# A minibinder interface with a bacterial DUF2789 protein

Target, a bacterial DUF2789 domain-containing protein: MEPLVHDLPALFAQLGMANDELSLHRFVHDHHLDNETLLPEANFWSAAQASFLRDALWHDSDWCEAIDLLDVMLRQPR

Starting minibinder, 89 residues: SVDPEKFKDLMRRLAKDDPQALKEGVEYEEFVKSEEAFDLLREVLEELIRNGKVDDARRLEVALLKVYGDLEVYRRARAIFRSVKKRIQ

Modelled complex:
Amino acid sequence: MEPLVHDLPALFAQLGMANDELSLHRFVHDHHLDNETLLPEANFWSAAQASFLRDALWHDSDWCEAIDLLDVMLRQPR
Amino acid sequence: SVDPEKFKDLMRRLAKDDPQALKEGVEYEEFVKSEEAFDLLREVLEELIRNGKVDDARRLEVALLKVYGDLEVYRRARAIFRSVKKRIQ
């Protein structure tokens, strides 16, 4: 288990993204996920990021809660 | 006095991301926290996983978080999903 914590900032770091509070808010603001698109299939992920998300969900990893929270945040009405 | 079959039907429709099910779900805000609701949820998750609908089962868990915004409900649903998946697979 690489990180001690599997929260949203840790998930962003795992995905190779800036994970400070402002960066998290900007990411969620700038990216919207419609109800028809599964999170790992969104067009804004790199192939490596999408693969990580699919694998984490498939294995019921400790990342699942953070991933699902991000999923909900990205679908929030604007 | 929640109808168990109506609640399970709602869960199946949430698993398909049905927009009307998302709206209807609001009326079950208190019931979804009950042990009876979790027993019914287990039945639906078992049904979905046995039928190879793992994506639908995952969608249902996310939908519960979306509709109710309750991390405890979500975490219970996740625990049920993991338990059922382990038992069937």

The site combined acidic and hydrophobic surfaces. A target helix displayed Glu65, Asp68 and Asp71 alongside Cys64, Leu69 and Val72, with Trp58 and the loop residue Asp60 nearby. Binder helix 4 lay against the stretch from Asp68 to Val72, while binder helix 5 ran from the target's Asp68 and Glu65 toward its Asp60 and Trp58.

All structures and effects on binding were computed, and none was measured. Each variant was compared with its parent, the best design up to that point.

## The acidic face around Asp60 and Asp68

With asparagine in place of the binder's Arg82, the first variant ranked far lower. Arg82, on helix 5, had rested against the target's Asp60, and the variant could not be placed reliably on the target. A short, neutral amide may have lacked the reach or charge suited to this acidic loop.

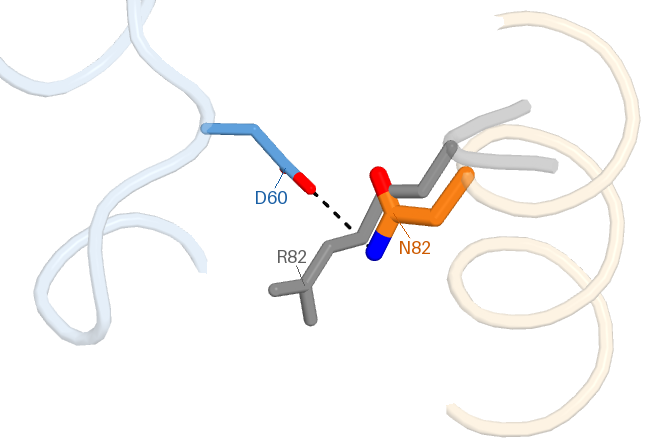
Asparagine (orange) in place of binder Arg82 (gray), with target Asp60 (blue). Throughout, dashed lines are the polar contacts of just the one model drawn; only those that persist from model to model count as bonds in the text.

Phenylalanine in place of Arg58, together with arginine in place of Tyr74, made a much poorer predicted binder. In the parent, Arg58 formed a salt bridge with target Asp68, while Tyr74 hydrogen-bonded to that aspartate and packed against both it and Glu65. No dependable binding geometry emerged, and the effects of the two substitutions could not be separated.

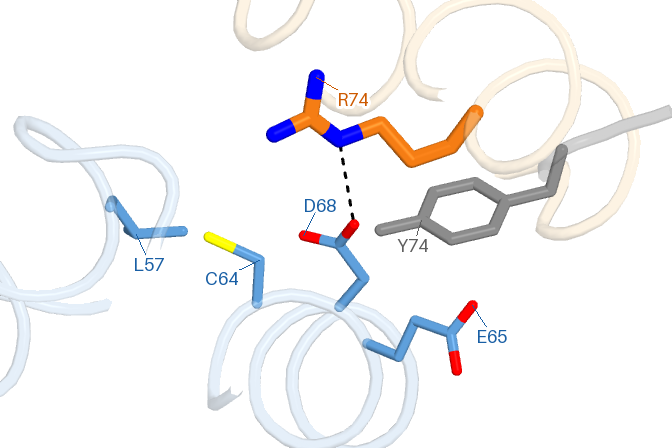
Arginine in place of binder Tyr74, with target Leu57, Cys64, Glu65 and Asp68.

## The Asn35 loop and binder helix 5

Glutamate in place of Pro19 and arginine in place of Lys66 were together computed to be favorable, and this variant became the parent. Glu19, on helix 2, hydrogen-bonded to target Asn35, where proline had made no lasting contact. Lys66, on helix 4, had only grazed the target's Asn35, Val72 and Arg75, whereas arginine hydrogen-bonded to the first and lay against the other two. Either substitution could have supplied the gain.

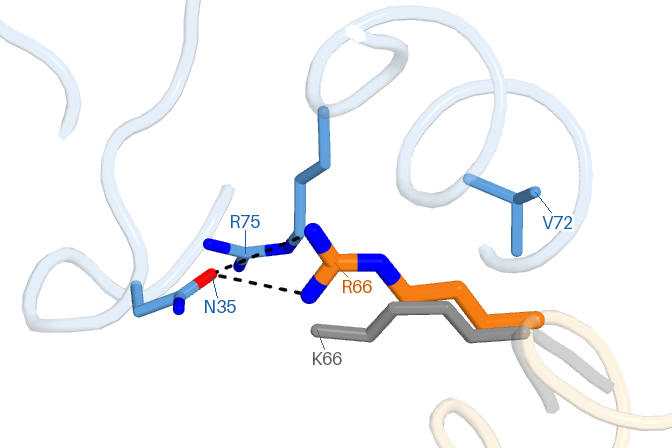
Arginine in place of binder Lys66, with target Asn35, Val72 and Arg75.

Predicted affinity was lower with phenylalanine in place of Lys85. This helix 5 lysine had donated a hydrogen bond to the backbone of target Trp58 and formed a salt bridge with Asp60. The aromatic ring could do neither, and a new salt bridge from binder Arg82 to Asp60 apparently did not compensate.

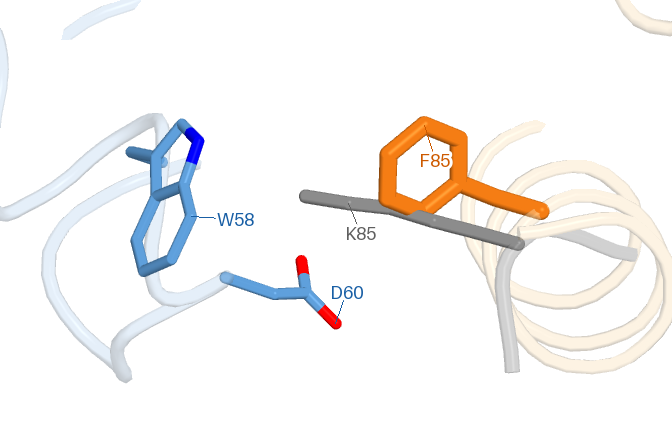
Phenylalanine in place of binder Lys85, with target Trp58 and Asp60.

A variant with aspartate in place of Tyr74 and tryptophan in place of Gln89 ranked far lower, and its position on the target was uncertain. The binder's terminal Gln89 had made no persistent contact. Exchanging the tyrosine ring for a negative charge beside target Glu65 and Asp68 was therefore the likelier cause, although it was not tested alone.

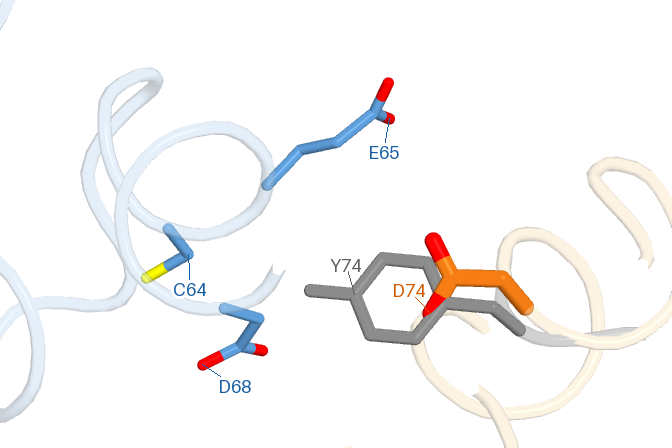
Aspartate in place of binder Tyr74, overlaid on the parent's pose, with target Cys64, Glu65 and Asp68.

Lysine in place of Arg82 was predicted to stabilize the complex and was carried forward. Lysine still leaned on target Asp60 but lost arginine's hydrogen bond to that residue's backbone, so the contacts did not explain the gain. Taken with the asparagine variant, the result suggested a preference for a long, positive side chain here.

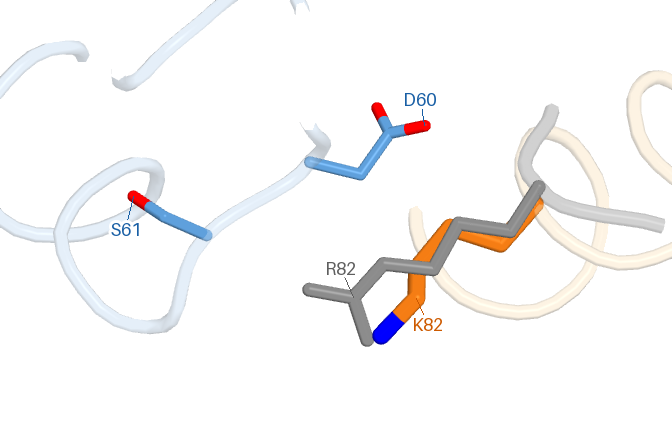
Lysine in place of binder Arg82, with target Asp60 and Ser61.

## Binder helix 4 opposite Asp68 and Asp71

Tyrosine in place of Val62 was computed to be strongly unfavorable. Valine had sat against target Asp68 and Asp71. Tyrosine kept those contacts, reached Val72 and hydrogen-bonded to the target's Asp71 and Arg75, but binder Arg66 lost its packing against Val72 and Arg75. The large ring may have crowded its neighbor, at a cost that added hydrogen bonds could not repay.

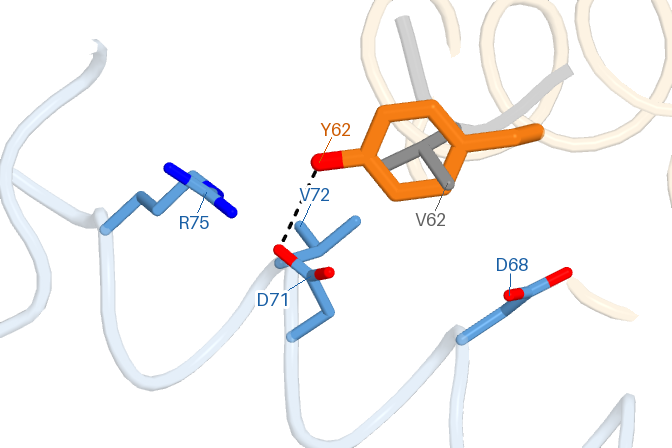
Tyrosine in place of binder Val62, with target Asp68, Asp71, Val72 and Arg75.

Glycine in place of Asp17, combined with valine in place of Glu61, ranked higher and gave the next parent. Asp17, in a binder loop, had only brushed target Asn35. Glycine hydrogen-bonded to it through the backbone, and binder Glu19 now packed against it. Val61 made no regular contact but removed a negative charge near target Asp68, plausibly easing repulsion. The share of each substitution remained unknown.

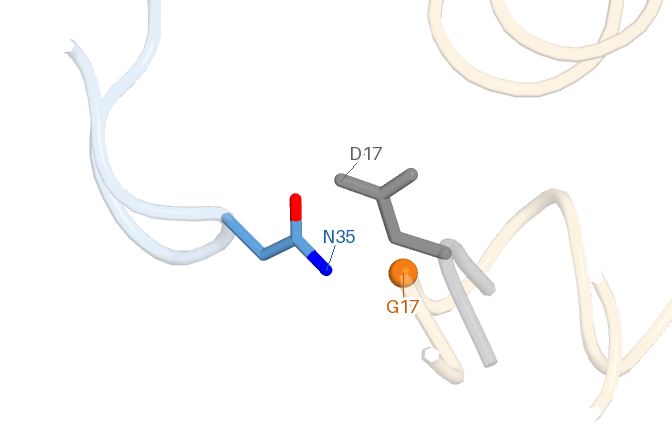
Glycine in place of binder Asp17, with target Asn35.

## Positions on binder helices 5 and 1

Lysine in place of Arg76 left predicted affinity about the same, and the parent was retained. Neither side chain at this helix 5 position engaged the target consistently, and the charge was conserved.

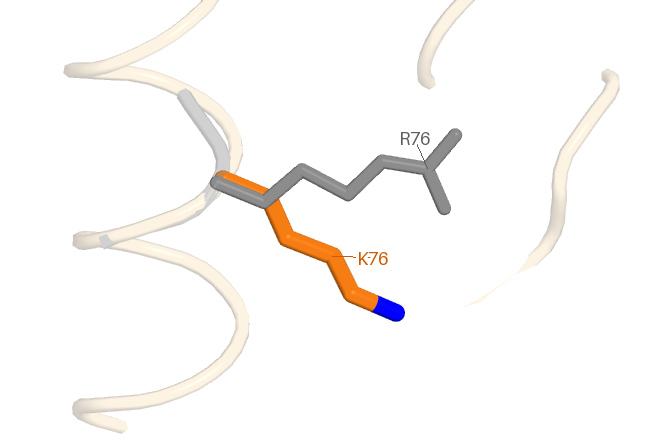
Lysine in place of binder Arg76, with no target residue near enough to draw.

Glutamate in place of Pro4 and tyrosine in place of Leu10 ranked about level with the parent and were not kept. Neither helix 1 position held a target contact before or after. Elsewhere, binder Arg58 gained a salt bridge to target Asp68 and binder Lys85 packed against Asp60, without evident benefit.

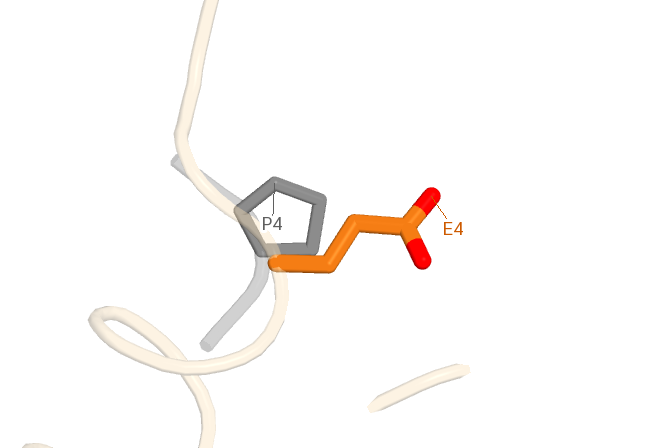
Glutamate in place of binder Pro4, with no target residue near enough to draw.

## The hydrophobic patches at Val72 and Leu57

Asparagine in place of Glu19, with glutamate in place of Leu65, was predicted to destabilize the complex. Binder position 19 traded packing against target Asn35 for a hydrogen bond. Leu65, on helix 4, had covered target Leu69 and Val72, whereas glutamate touched only Val72. A carboxylate probably suited this nonpolar patch poorly, though the paired change left that unproven.

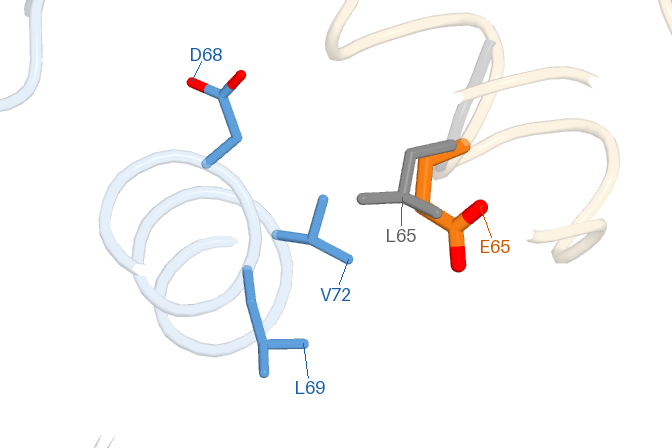
Glutamate in place of binder Leu65, with target Asp68, Leu69 and Val72.

Alanine in place of Arg58 and lysine in place of Tyr74 yielded a far poorer predicted binder, with no reliable docked arrangement. In this parent, Arg58 lay against target Leu57, and Tyr74 still contacted Glu65 and Asp68. As with arginine earlier, a positive charge at position 74 did not make up for the two lost side chains, despite the acidic surroundings.

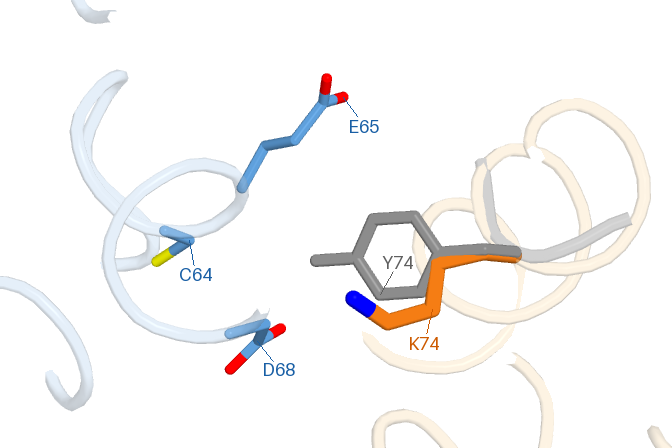
Lysine in place of binder Tyr74, overlaid on the parent's pose, with target Cys64, Glu65 and Asp68.

On its own, lysine in place of Arg58 ranked lower. Packing against target Leu57 gave way to glancing contacts with Leu57, Trp58 and Asp60. The binder also lost hydrogen bonds from Gly17 to target Asn35 and from Lys85 to target Trp58, and Val62 left target Asp71. Since charge was conserved, arginine's broad, flat end group may have been what mattered.

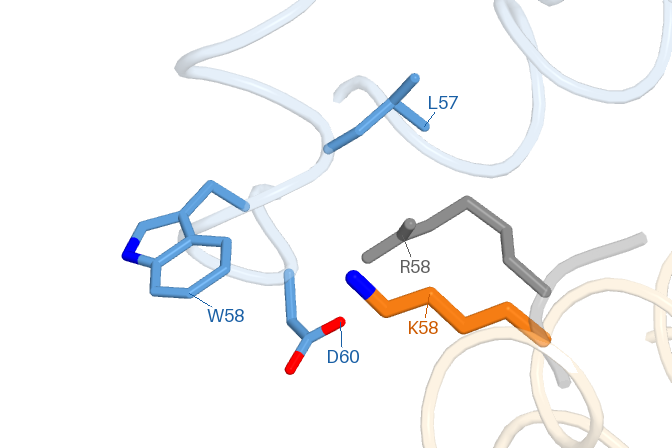
Lysine in place of binder Arg58, with target Leu57, Trp58 and Asp60.

Phenylalanine in place of Arg58, paired with methionine in place of Arg66, was computed to be roughly neutral, so the parent stayed. Phe58 packed against target Leu57 and Trp58. Met66 kept contact with the target's Val72 and Arg75 without bringing like charges together, and binder Arg59 gained contacts with target Glu36 and Leu38. These changes may have offset the loss of hydrogen bonds from binder positions 17 and 66 to Asn35. Tolerance of Phe58 here also pointed to Tyr74 as the costlier loss in the second variant.

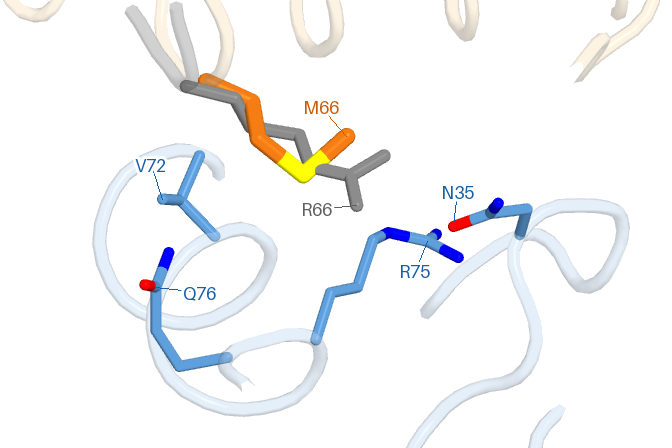
Methionine in place of binder Arg66, with target Asn35, Val72, Arg75 and Gln76.

## The Trp58 edge and the central target helix

Predicted affinity hardly changed with arginine in place of Lys85, and the substitution was not adopted. Arginine preserved the hydrogen bond to the target's Trp58 backbone and the salt bridge to Asp60, while adding packing against Trp58. Either basic side chain seemed able to serve here.

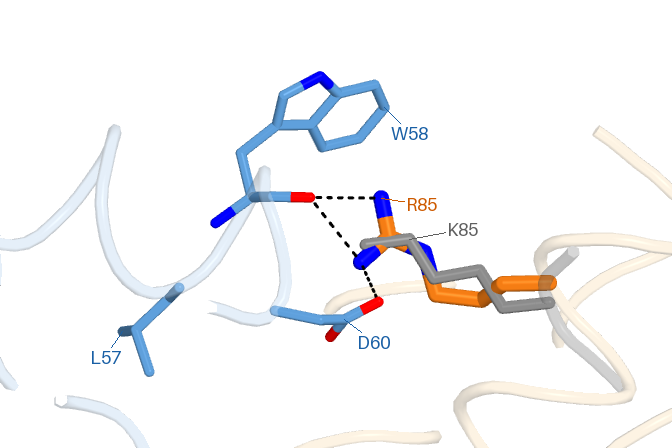
Arginine in place of binder Lys85, with target Leu57, Trp58 and Asp60.

Alanine in place of Arg66 and isoleucine in place of Lys85 were predicted to destabilize the complex greatly. Ala66 still touched target Val72 but no longer reached the target's Asn35 or Arg75, and Ile85 lost the polar links to Trp58 and Asp60. Weakening two separate parts of the interface at once may explain the size of the drop.

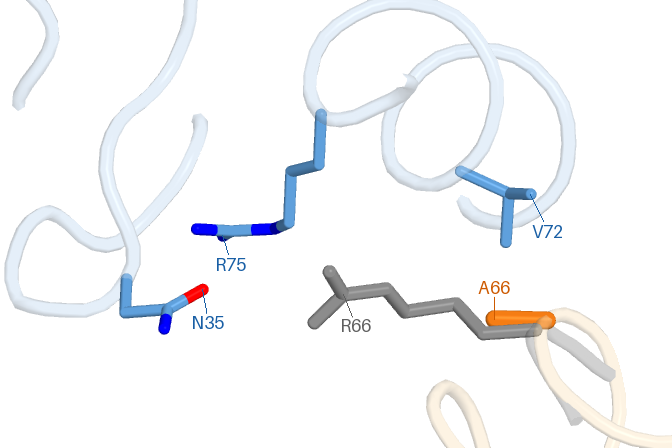
Alanine in place of binder Arg66, with target Asn35, Val72 and Arg75.

With tryptophan in place of both Val62 and Leu71, the design ranked far lower and had no trustworthy placement. Val62 had fitted against target Asp68 and Asp71, while Leu71, on helix 5, had only skimmed target Glu65 and Leu69. Excess bulk at position 62 would agree with the tyrosine result, although Trp71 could also have contributed.

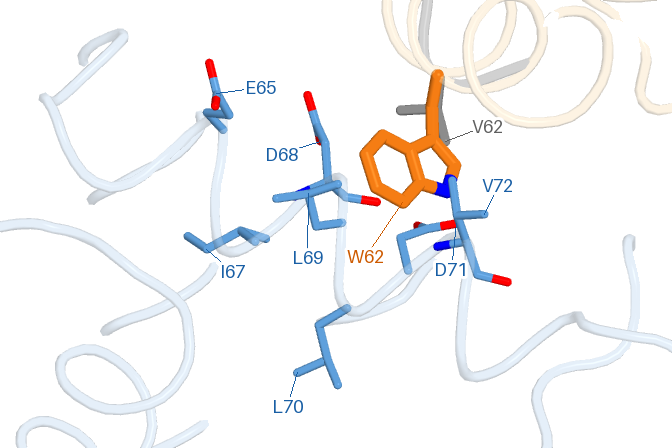
Tryptophan in place of binder Val62, overlaid on the parent's pose, with target residues including Asp68, Asp71 and Val72.

Glutamine in place of Tyr74, with alanine in place of Lys85, gave much lower predicted affinity. Glutamine scarcely reached target Asp68, losing the tyrosine's packing and hydrogen bond, and alanine held neither Trp58 nor Asp60. The binder shifted: its Gly17 and Glu19 left target Asn35, its Arg58 moved from Leu57 to Trp58, and its Leu65 gained contacts with Asp68 and Asp71. The two replaced residues may together have helped set its orientation.

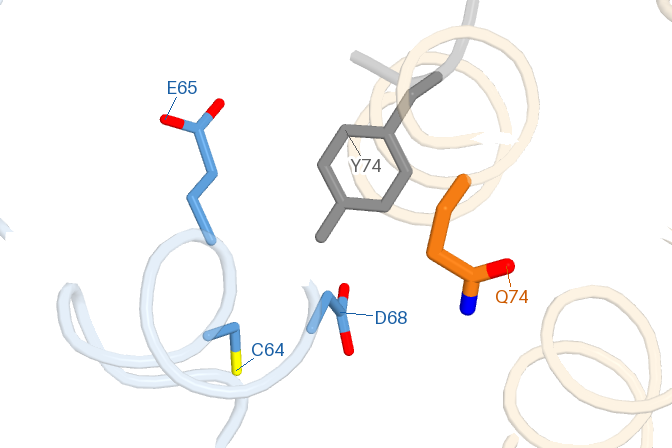
Glutamine in place of binder Tyr74, with target Cys64, Glu65 and Asp68.

## The interface as a whole

The best design carried glycine in place of Asp17, glutamate in place of Pro19, valine in place of Glu61, arginine in place of Lys66 and lysine in place of Arg82. It ranked far higher than the start, and its interface was predicted with confidence.

Its sequence: SVDPEKFKDLMRRLAKGDEQALKEGVEYEEFVKSEEAFDLLREVLEELIRNGKVDDARRLVVALLRVYGDLEVYRRARAIFKSVKKRIQ

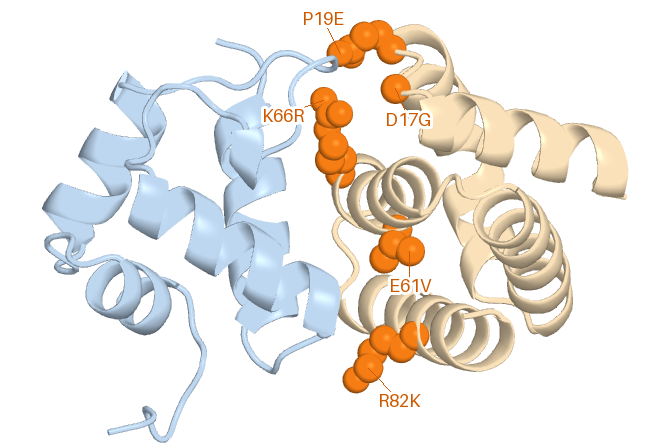
The final complex, with the target pale blue, the binder pale orange and side chains that differ from the start as orange spheres.

The predictions favored a binder with a closely fitted center: tyrosine at position 74 to pack and hydrogen-bond at target Asp68, a compact valine at 62, and a hydrophobic leucine at 65 over target Leu69 and Val72. Basic residues on helix 5 complemented the target's acids, with lysine preferred at 82 and either lysine or arginine at 85. The binder's Arg75 and Arg78 also formed salt bridges but were never varied.

On the flanks, the predictions favored a broad side chain at binder position 58 and a long one at 66. Arginine served at both, and a phenylalanine and methionine pair did about as well. Gly17 and Glu19, each introduced with another substitution, engaged the target's Asn35 loop. The computed results argued against large aromatics at 62, a short amide at 82 and nonpolar residues at 85. On the evidence of paired substitutions, they also argued against acids at 61 or 65 and against replacing Tyr74.